Researcher: Hpt domains relay phosphoryl groups through a histidine, and a histidine sits on the helical face in question here. The target is an Hpt domain-containing protein from Kiloniella: MTNIPDETGMPIGSEEEYELMKSQIGDEVIVELIGMAPDTINTQIDKIKEGLSSGDSDLIYQAAHTIKGSASSMFALRLAENAKIMESHSKDLSAAGDYLPTLIQTTEETITWWNNKLSS

The starting nanobody is: DVQLVESGGGLVQPGGSLRLSCAASGRDFKNITSGWFRQAPGKEREFVVAIIGDYIRDDAVSLEGRFTISRDNAKNTVYLQINSLRPEDTAVYYCASTDGFFLDFLNEEGGYAYWGQGTLVTVSS

The predicted pose of the binder on its target:
Amino acid sequence: MTNIPDETGMPIGSEEEYELMKSQIGDEVIVELIGMAPDTINTQIDKIKEGLSSGDSDLIYQAAHTIKGSASSMFALRLAENAKIMESHSKDLSAAGDYLPTLIQTTEETITWWNNKLSS
Amino acid sequence: DVQLVESGGGLVQPGGSLRLSCAASGRDFKNITSGWFRQAPGKEREFVVAIIGDYIRDDAVSLEGRFTISRDNAKNTVYLQINSLRPEDTAVYYCASTDGFFLDFLNEEGGYAYWGQGTLVTVSS
């Protein structure tokens, strides 16, 4: 059991923003983009792990920045905020390393939320 | 590290066509957002067109459908086909990319992590 507190206060995702974007770009497009999102986020998590292992703060920054933008675009409010926090830790490897479990947990919850959109 | 290299610019007569290329090196970009921007002399850099997955976002009103983006994933290369060129299309054209989803920011420079050096297109009468 993971007991990592949510310090952001954000809901996992925005139903209202999802429905608005769906109406603007169409069901098929939004489903395609959501279907691509888990692999995209997990690739960036792997880059953060790589940056922590090698001491590459810029890699951590860029990967966290990418998660933040992608999560925002896919209505994942909490993940976007968690990624912003990771981005702010990028020059402090100890802080970034300590925050990584929180980021991973929210990623898993967000992927579940996205997958529910695909199955409804 | 990711590097983008534009090519295909040059001098062209009005009414002509050019195909610009943007070759990416580095990590696999299958799930990347790619975009084209341009900067005319004395103007701010402006959005032209972007692609993410099969989704294409363009500024169709100002460009009248003359600019088409496409992608060759096997070559990690994005293309900009420019048709019916006009003198006002004279600009330095930049490709930009990120390995993330920036759906609401496709038309904004801040949505892109990587930028090429640019390729000059000159349309002269």

How should I read the results?

Modeller: Every structure and binding outcome here is computed, so however believable, none is a measurement. Numbering runs straight along each chain, without an antibody scheme. Each trial is compared with the parent sequence, the best design so far.

Researcher: The first trial swaps Ile52 to Val in CDR2 and Asp99 to Glu in CDR3. What happens?

Modeller: Ile52 rests against target Leu33, while Asp99 hydrogen-bonds to target Gln44 and forms a salt bridge with Lys47. The pair ranks better and is kept. Val52 only grazes Leu33, and Glu99 retains both polar links. Its longer reach may suit them, but the swaps cannot be judged separately.

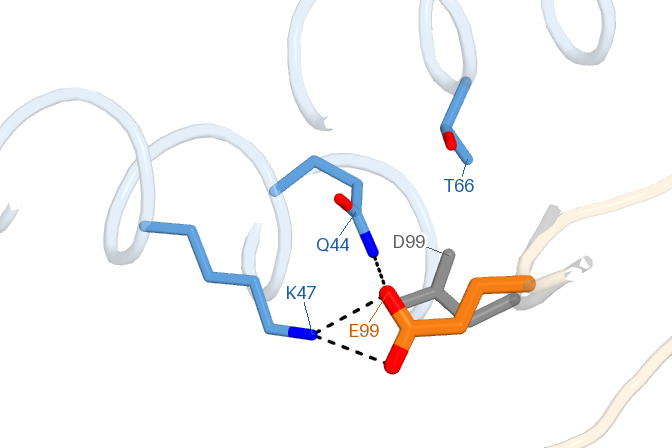
Asp99 to Glu beside Gln44, Lys47 and Thr66, with the old side chain gray, the new one orange and target residues blue. Each close-up shows one of several predicted models, with close polar atoms joined by dashes; some don't hold up in repeat predictions, and the text doesn't count them.

Researcher: What about Asp54 to Asn, Glu99 to Tyr and Gly100 to Ser?

Modeller: Asp54 makes a backbone hydrogen bond to target Glu32, despite their like charges. Glu99 holds Gln44 and Lys47, and Gly100 skims target Thr40, Thr66 and Ser70. This ranks far worse, with no reliable placement on the target. Losing the salt bridge is one possible cause.

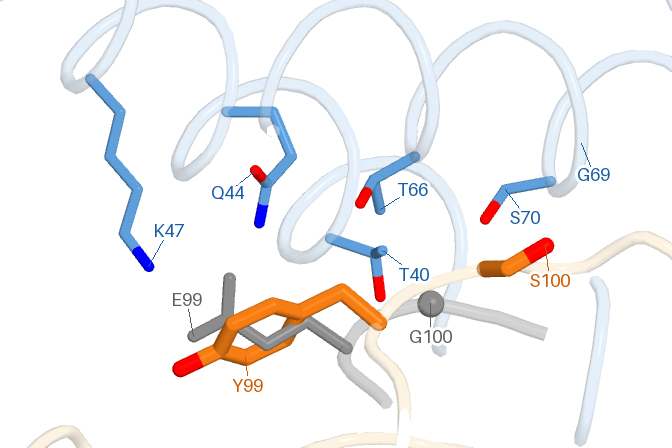
Glu99 to Tyr and Gly100 to Ser, overlaid on the parent's pose near target Gln44, Lys47, Thr66 and Ser70.

Researcher: And Asp54 to Tyr with Gly100 to Asp?

Modeller: These again replace the acid beside target Glu32 and the glycine near Thr66. The variant ranks far worse, and its position is uncertain. An acid at 100 may be hard to bury, though the bulky tyrosine could also be responsible.

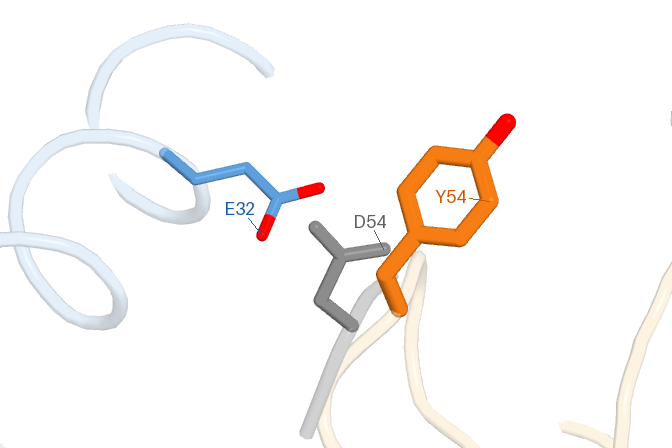
Asp54 to Tyr, overlaid on the parent's pose beside target Glu32.

Researcher: How does Phe101 to Leu fare alone?

Modeller: Phe101 lies among target Met36, Ala37, Ser70 and Met74, its backbone bonded to Ser70. The swap ranks better and joins the parent sequence. Leu101 keeps Met36, Ala37 and a Ser70 bond, while binder Leu103 gains Met74. A smaller hydrophobic side chain probably lets the loop settle more comfortably.

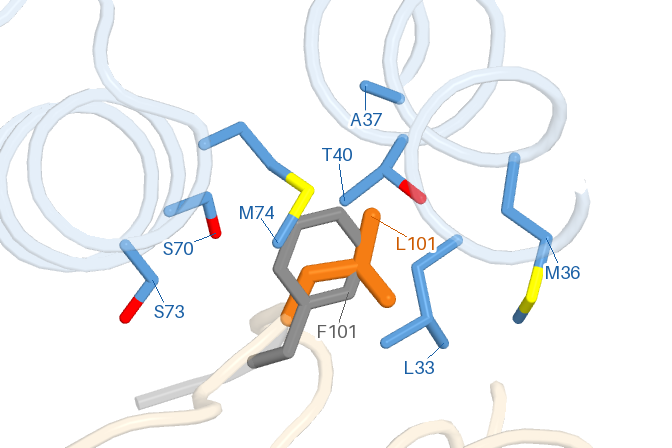
Phe101 to Leu among target Leu33, Met36, Ala37, Ser70 and Met74.

Researcher: Next come Asp54 to Ser, Gly100 to Ala and Ala113 to Asp.

Modeller: Asp54 still faces target Glu32, Gly100 makes only glancing contact, and Ala113 in CDR3 has no lasting partner. Together they rank better, and all three carry forward. Ser54 replaces charge repulsion with an extra hydrogen bond to Glu32, Ala100 meets Thr66, and Asp113 bonds to target Gln62 and His65. Any could contribute, apparently outweighing binder Ile32's lost contact with Met36.

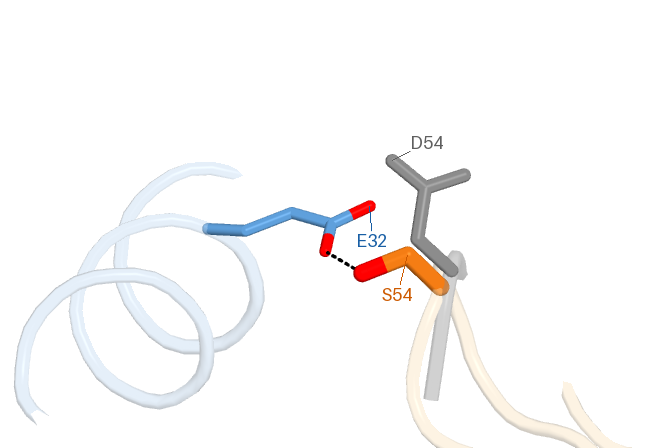
Asp54 to Ser beside target Glu32.

Researcher: What of Glu99 to Leu, Leu101 to Val and Asp113 to Tyr?

Modeller: Glu99 pairs with target Lys47, Leu101 fills the hydrophobic patch around Met36, and Asp113 holds Gln62 and His65. The result ranks far worse. The salt bridge and both Asp113 bonds vanish, and the shorter Val101 misses Ala37. Stripping polar anchors from two places is a likely cost.

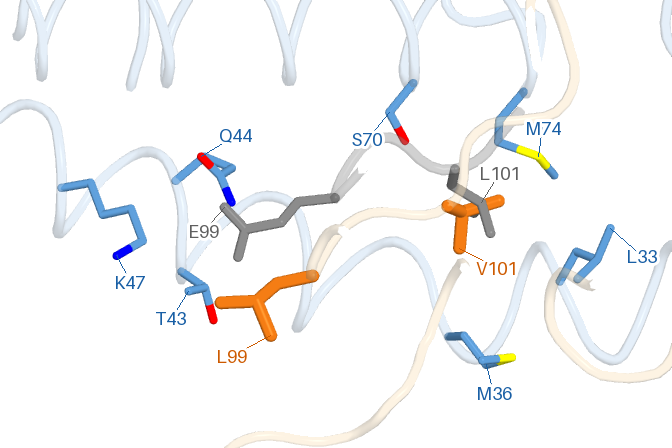
Leu101 to Val and Glu99 to Leu near target Leu33, Met36, Gln44 and Lys47.

Researcher: Take Val52 to Leu, Ser54 to Pro and Asp104 to Pro.

Modeller: Val52 brushes target Leu33, Ser54 bonds twice to Glu32, and Asp104 in CDR3 lightly touches Met21 and Ser73. The trio ranks far worse. Leu52 reaches Leu33 and Pro104 meets Ser73, but Pro54 loses both bonds, having neither a hydroxyl nor a backbone NH. That may outweigh the added packing.

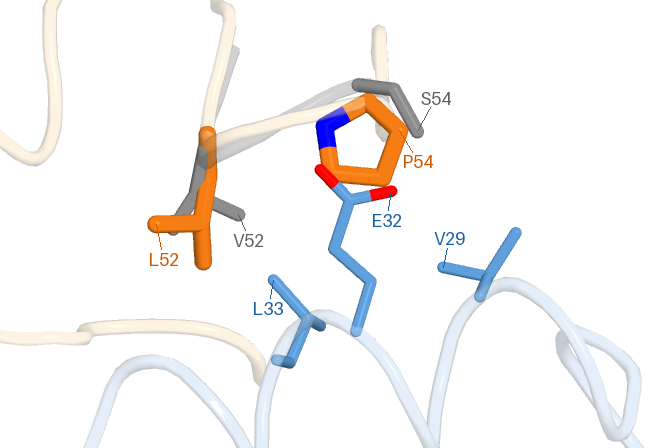
Ser54 to Pro and Val52 to Leu near target Val29, Glu32 and Leu33.

Researcher: Gly53 to Arg with Glu99 to His?

Modeller: Gly53 sits just off target Glu32, Leu33 and Met36, and Glu99 supplies the Lys47 salt bridge. This one ranks far worse and cannot be placed with confidence. Arginine may crowd a tight spot, and histidine offers the lysine no negative charge.

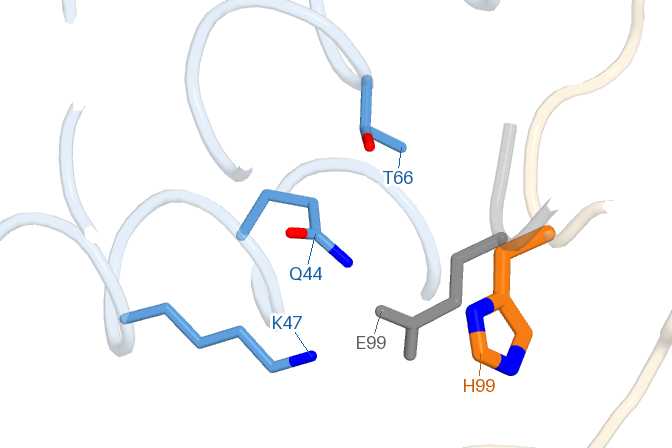
Glu99 to His near target Gln44, Lys47 and Thr66.

Researcher: What does Phe102 to Tyr do?

Modeller: Phe102 lies over target Gly69. The ranking is about the same, so the parent sequence stays. Tyr102 covers the same glycine, while binder Asp113 loses its His65 bond. The added hydroxyl seems to offer little.

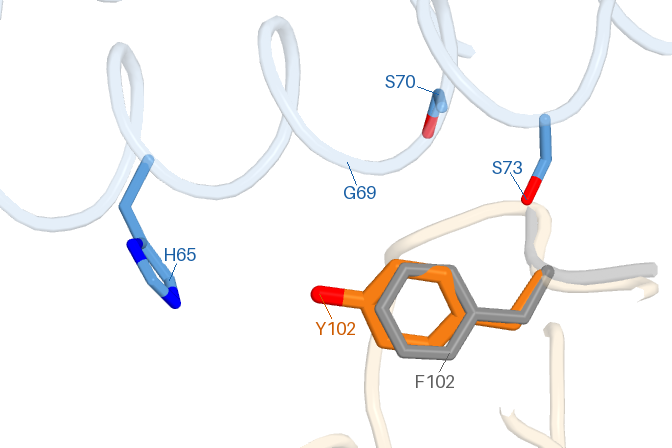
Phe102 to Tyr near target His65, Gly69, Ser70 and Ser73.

Researcher: How about Phe102 to Leu, Leu103 to Pro and Asp104 to Arg?

Modeller: Phe102 covers target Gly69, and Leu103 contacts Met21, Ile25, Leu33 and Met74, with a backbone bond to Ser73. Asp104 hardly engages. The combination ranks better and becomes the parent sequence. Leu102 keeps Gly69, and Pro103 keeps only Leu33 and Met74. Arg104 forms a salt bridge with target Glu17, lies along Met21, Ser73 and Phe75, and hydrogen-bonds to Ser72 and Ser73. Binder Phe105 also gains those serines. Arginine's long stem and charged tip plausibly suit this greasy patch beside an acid, though its effect is not isolated.

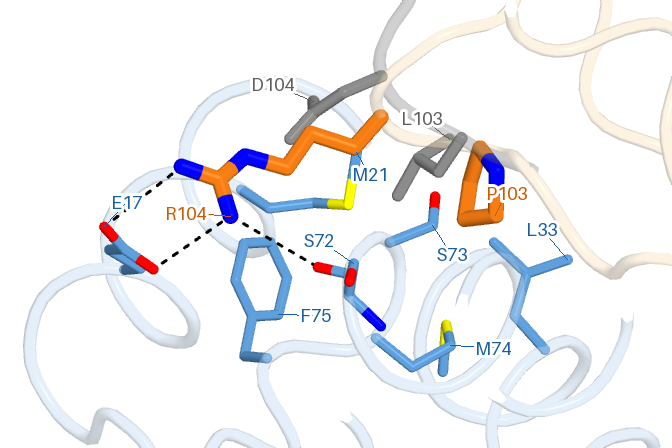
Leu103 to Pro and Asp104 to Arg near target Glu17, Met21, Ser73, Met74 and Phe75.

Researcher: And Pro103 to Ile by itself?

Modeller: Pro103 touches target Leu33 and Met74. The ranking holds roughly level, and proline stays. Ile103 trades Met74 for Met21, Ile25 and a backbone bond to Ser73, while binder Leu102 leaves Gly69. These changes may simply cancel.

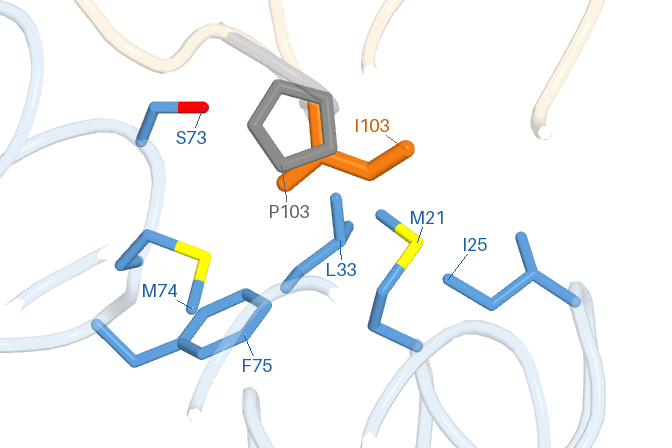
Pro103 to Ile among target Met21, Ile25, Leu33, Ser73 and Met74.

Researcher: What follows from Asp28 to Trp, Tyr55 to Lys and Ala100 to His?

Modeller: Asp28 in CDR1 makes a backbone bond to target Lys47, Tyr55 leans on Ile25 and Val29, and Ala100 meets Thr66. They rank far worse. Trp28 adds contact with target Lys47, Glu50 and Leu59, but Lys55 gives up the hydrophobic packing. His100 shifts to Gly69, and binder Arg104 loses Glu17 and Ser72. Bulk at 100 may displace the loop.

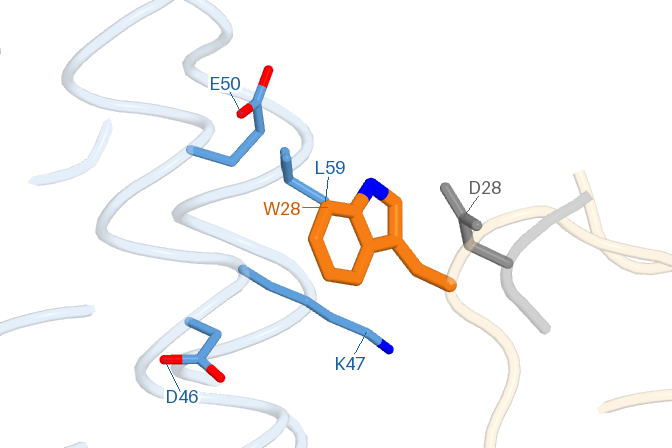
Asp28 to Trp near target Asp46, Lys47, Glu50 and Leu59.

Researcher: Consider Asp28 to Phe, Tyr55 to Ser and Pro103 to Arg.

Modeller: Asp28 bonds to target Lys47, while Tyr55 and Pro103 cover hydrophobic surface from Ile25 to Leu33. Far worse is how this ranks. Phe28 loses the bond, Ser55 leaves Ile25 and Val29 to bond with Glu32, and Arg103 lies against Ile25 and Leu33. Putting polar groups on this nonpolar surface is probably costly.

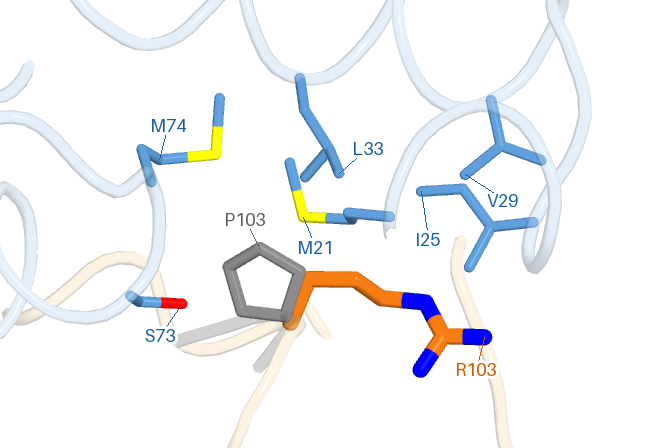
Pro103 to Arg near target Met21, Ile25, Leu33 and Ser73.

Researcher: Ala100 to Leu, Leu101 to Phe and Phe105 to Leu?

Modeller: Ala100 contacts target Thr66, Leu101 the Met36 patch, and Phe105 Ser72 and Ser73. The set ranks far worse. Leu100 and Phe101 both gain contacts, but Leu105 loses its hold and Leu102 leaves Gly69. Crowding is plausible, and fits the earlier preference for leucine at 101.

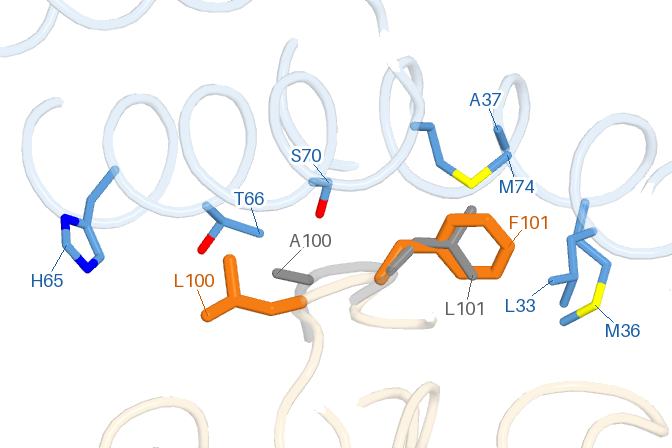
Leu101 to Phe and Ala100 to Leu near target Leu33, Met36, Thr66 and Ser70.

Researcher: What about Asp28 to Glu, Leu102 to Thr and Phe105 to Trp?

Modeller: Their target partners are Lys47, Gly69, and Ser72 with Ser73, respectively. The ranking is little changed, and the swaps are not kept. Glu28 only brushes Lys47, Thr102 moves to Ser73, and Trp105 covers Gly69 and both serines. The larger ring may compensate for the smaller neighbor.

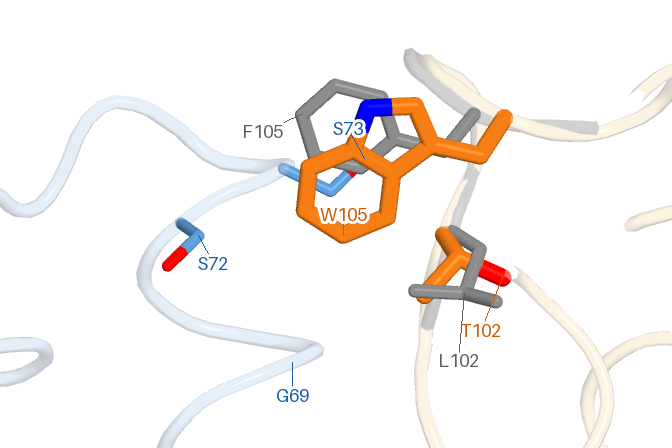
Phe105 to Trp and Leu102 to Thr beside target Gly69, Ser72 and Ser73.

Researcher: And Gly53 to Lys, Ser54 to Gly and Tyr55 to Phe?

Modeller: Gly53 skims target Glu32 and Met36, Ser54 bonds to Glu32, and Tyr55 covers Ile25 and Val29. This rewrite ranks far worse. Lys53 reaches Met36, but Gly54 disengages, Phe55 shifts to Glu32, and Val52 loses Leu33. CDR2 appears to slip out of position.

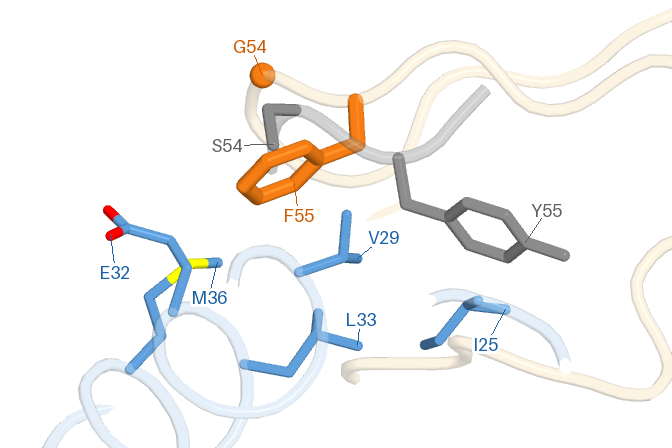
Tyr55 to Phe and Ser54 to Gly near target Ile25, Val29, Glu32 and Leu33.

Researcher: How do Asp28 to Gln, Gly53 to Glu and Pro103 to Gly fare?

Modeller: Asp28 bonds to target Lys47, Gly53 lies near Glu32 and Met36, and Pro103 touches Leu33 and Met74. The variant ranks far worse. Gln28 lets go, Glu53 meets Met36, and Gly103 bonds to Ser73 but loses the hydrophobic contacts. Binder Ala100 and Leu102 also lose their partners. A looser CDR3, or an acid near Glu32, could explain it.

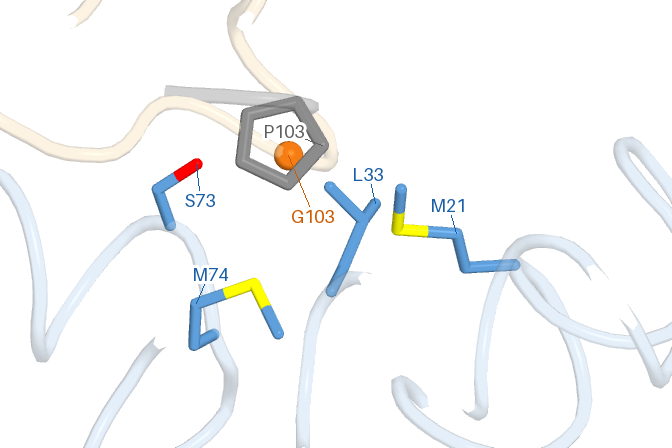
Pro103 to Gly near target Met21, Leu33, Ser73 and Met74.

Researcher: Which design comes out on top?

Modeller: The parent sequence that gains Leu102, Pro103 and Arg104. It ranks far better than the start and has a confidently predicted interface: DVQLVESGGGLVQPGGSLRLSCAASGRDFKNITSGWFRQAPGKEREFVVAIVGSYIRDDAVSLEGRFTISRDNAKNTVYLQINSLRPEDTAVYYCASTEALLPRFLNEEGGYDYWGQGTLVTVSS

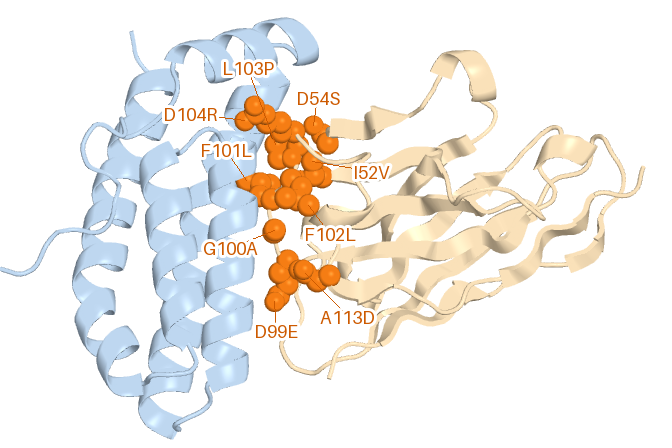
The final complex, with the target pale blue, the binder pale orange and side chains that differ from the start as orange spheres.

Researcher: So what does this target want from a binder?

Modeller: The predictions favor a compact hydrophobic CDR3 center ringed by polar anchors. Leucine at 101, preferred over phenylalanine in a single swap, fits target Leu33, Met36, Ala37 and Met74. Small alanine at 100 meets Thr66, and proline or isoleucine serves at 103. Position 102 is fairly tolerant, while an aromatic ring at 105 covers Ser72 and Ser73.

Around that center, they favor Glu99 for target Lys47, Arg104 for Glu17, and Asp113 for Gln62 and His65. In CDR2, Val52 sits by target Leu33, Ser54 donates hydrogen bonds to Glu32, and Tyr55 covers Ile25 and Val29.

They disfavor losing the acid at 99, the Ser54 bonds or Tyr55, enlarging Gly53, going beyond alanine at 100, and putting arginine or glycine at 103. Those warnings all come from combined swaps, so the blame on any one position remains an inference.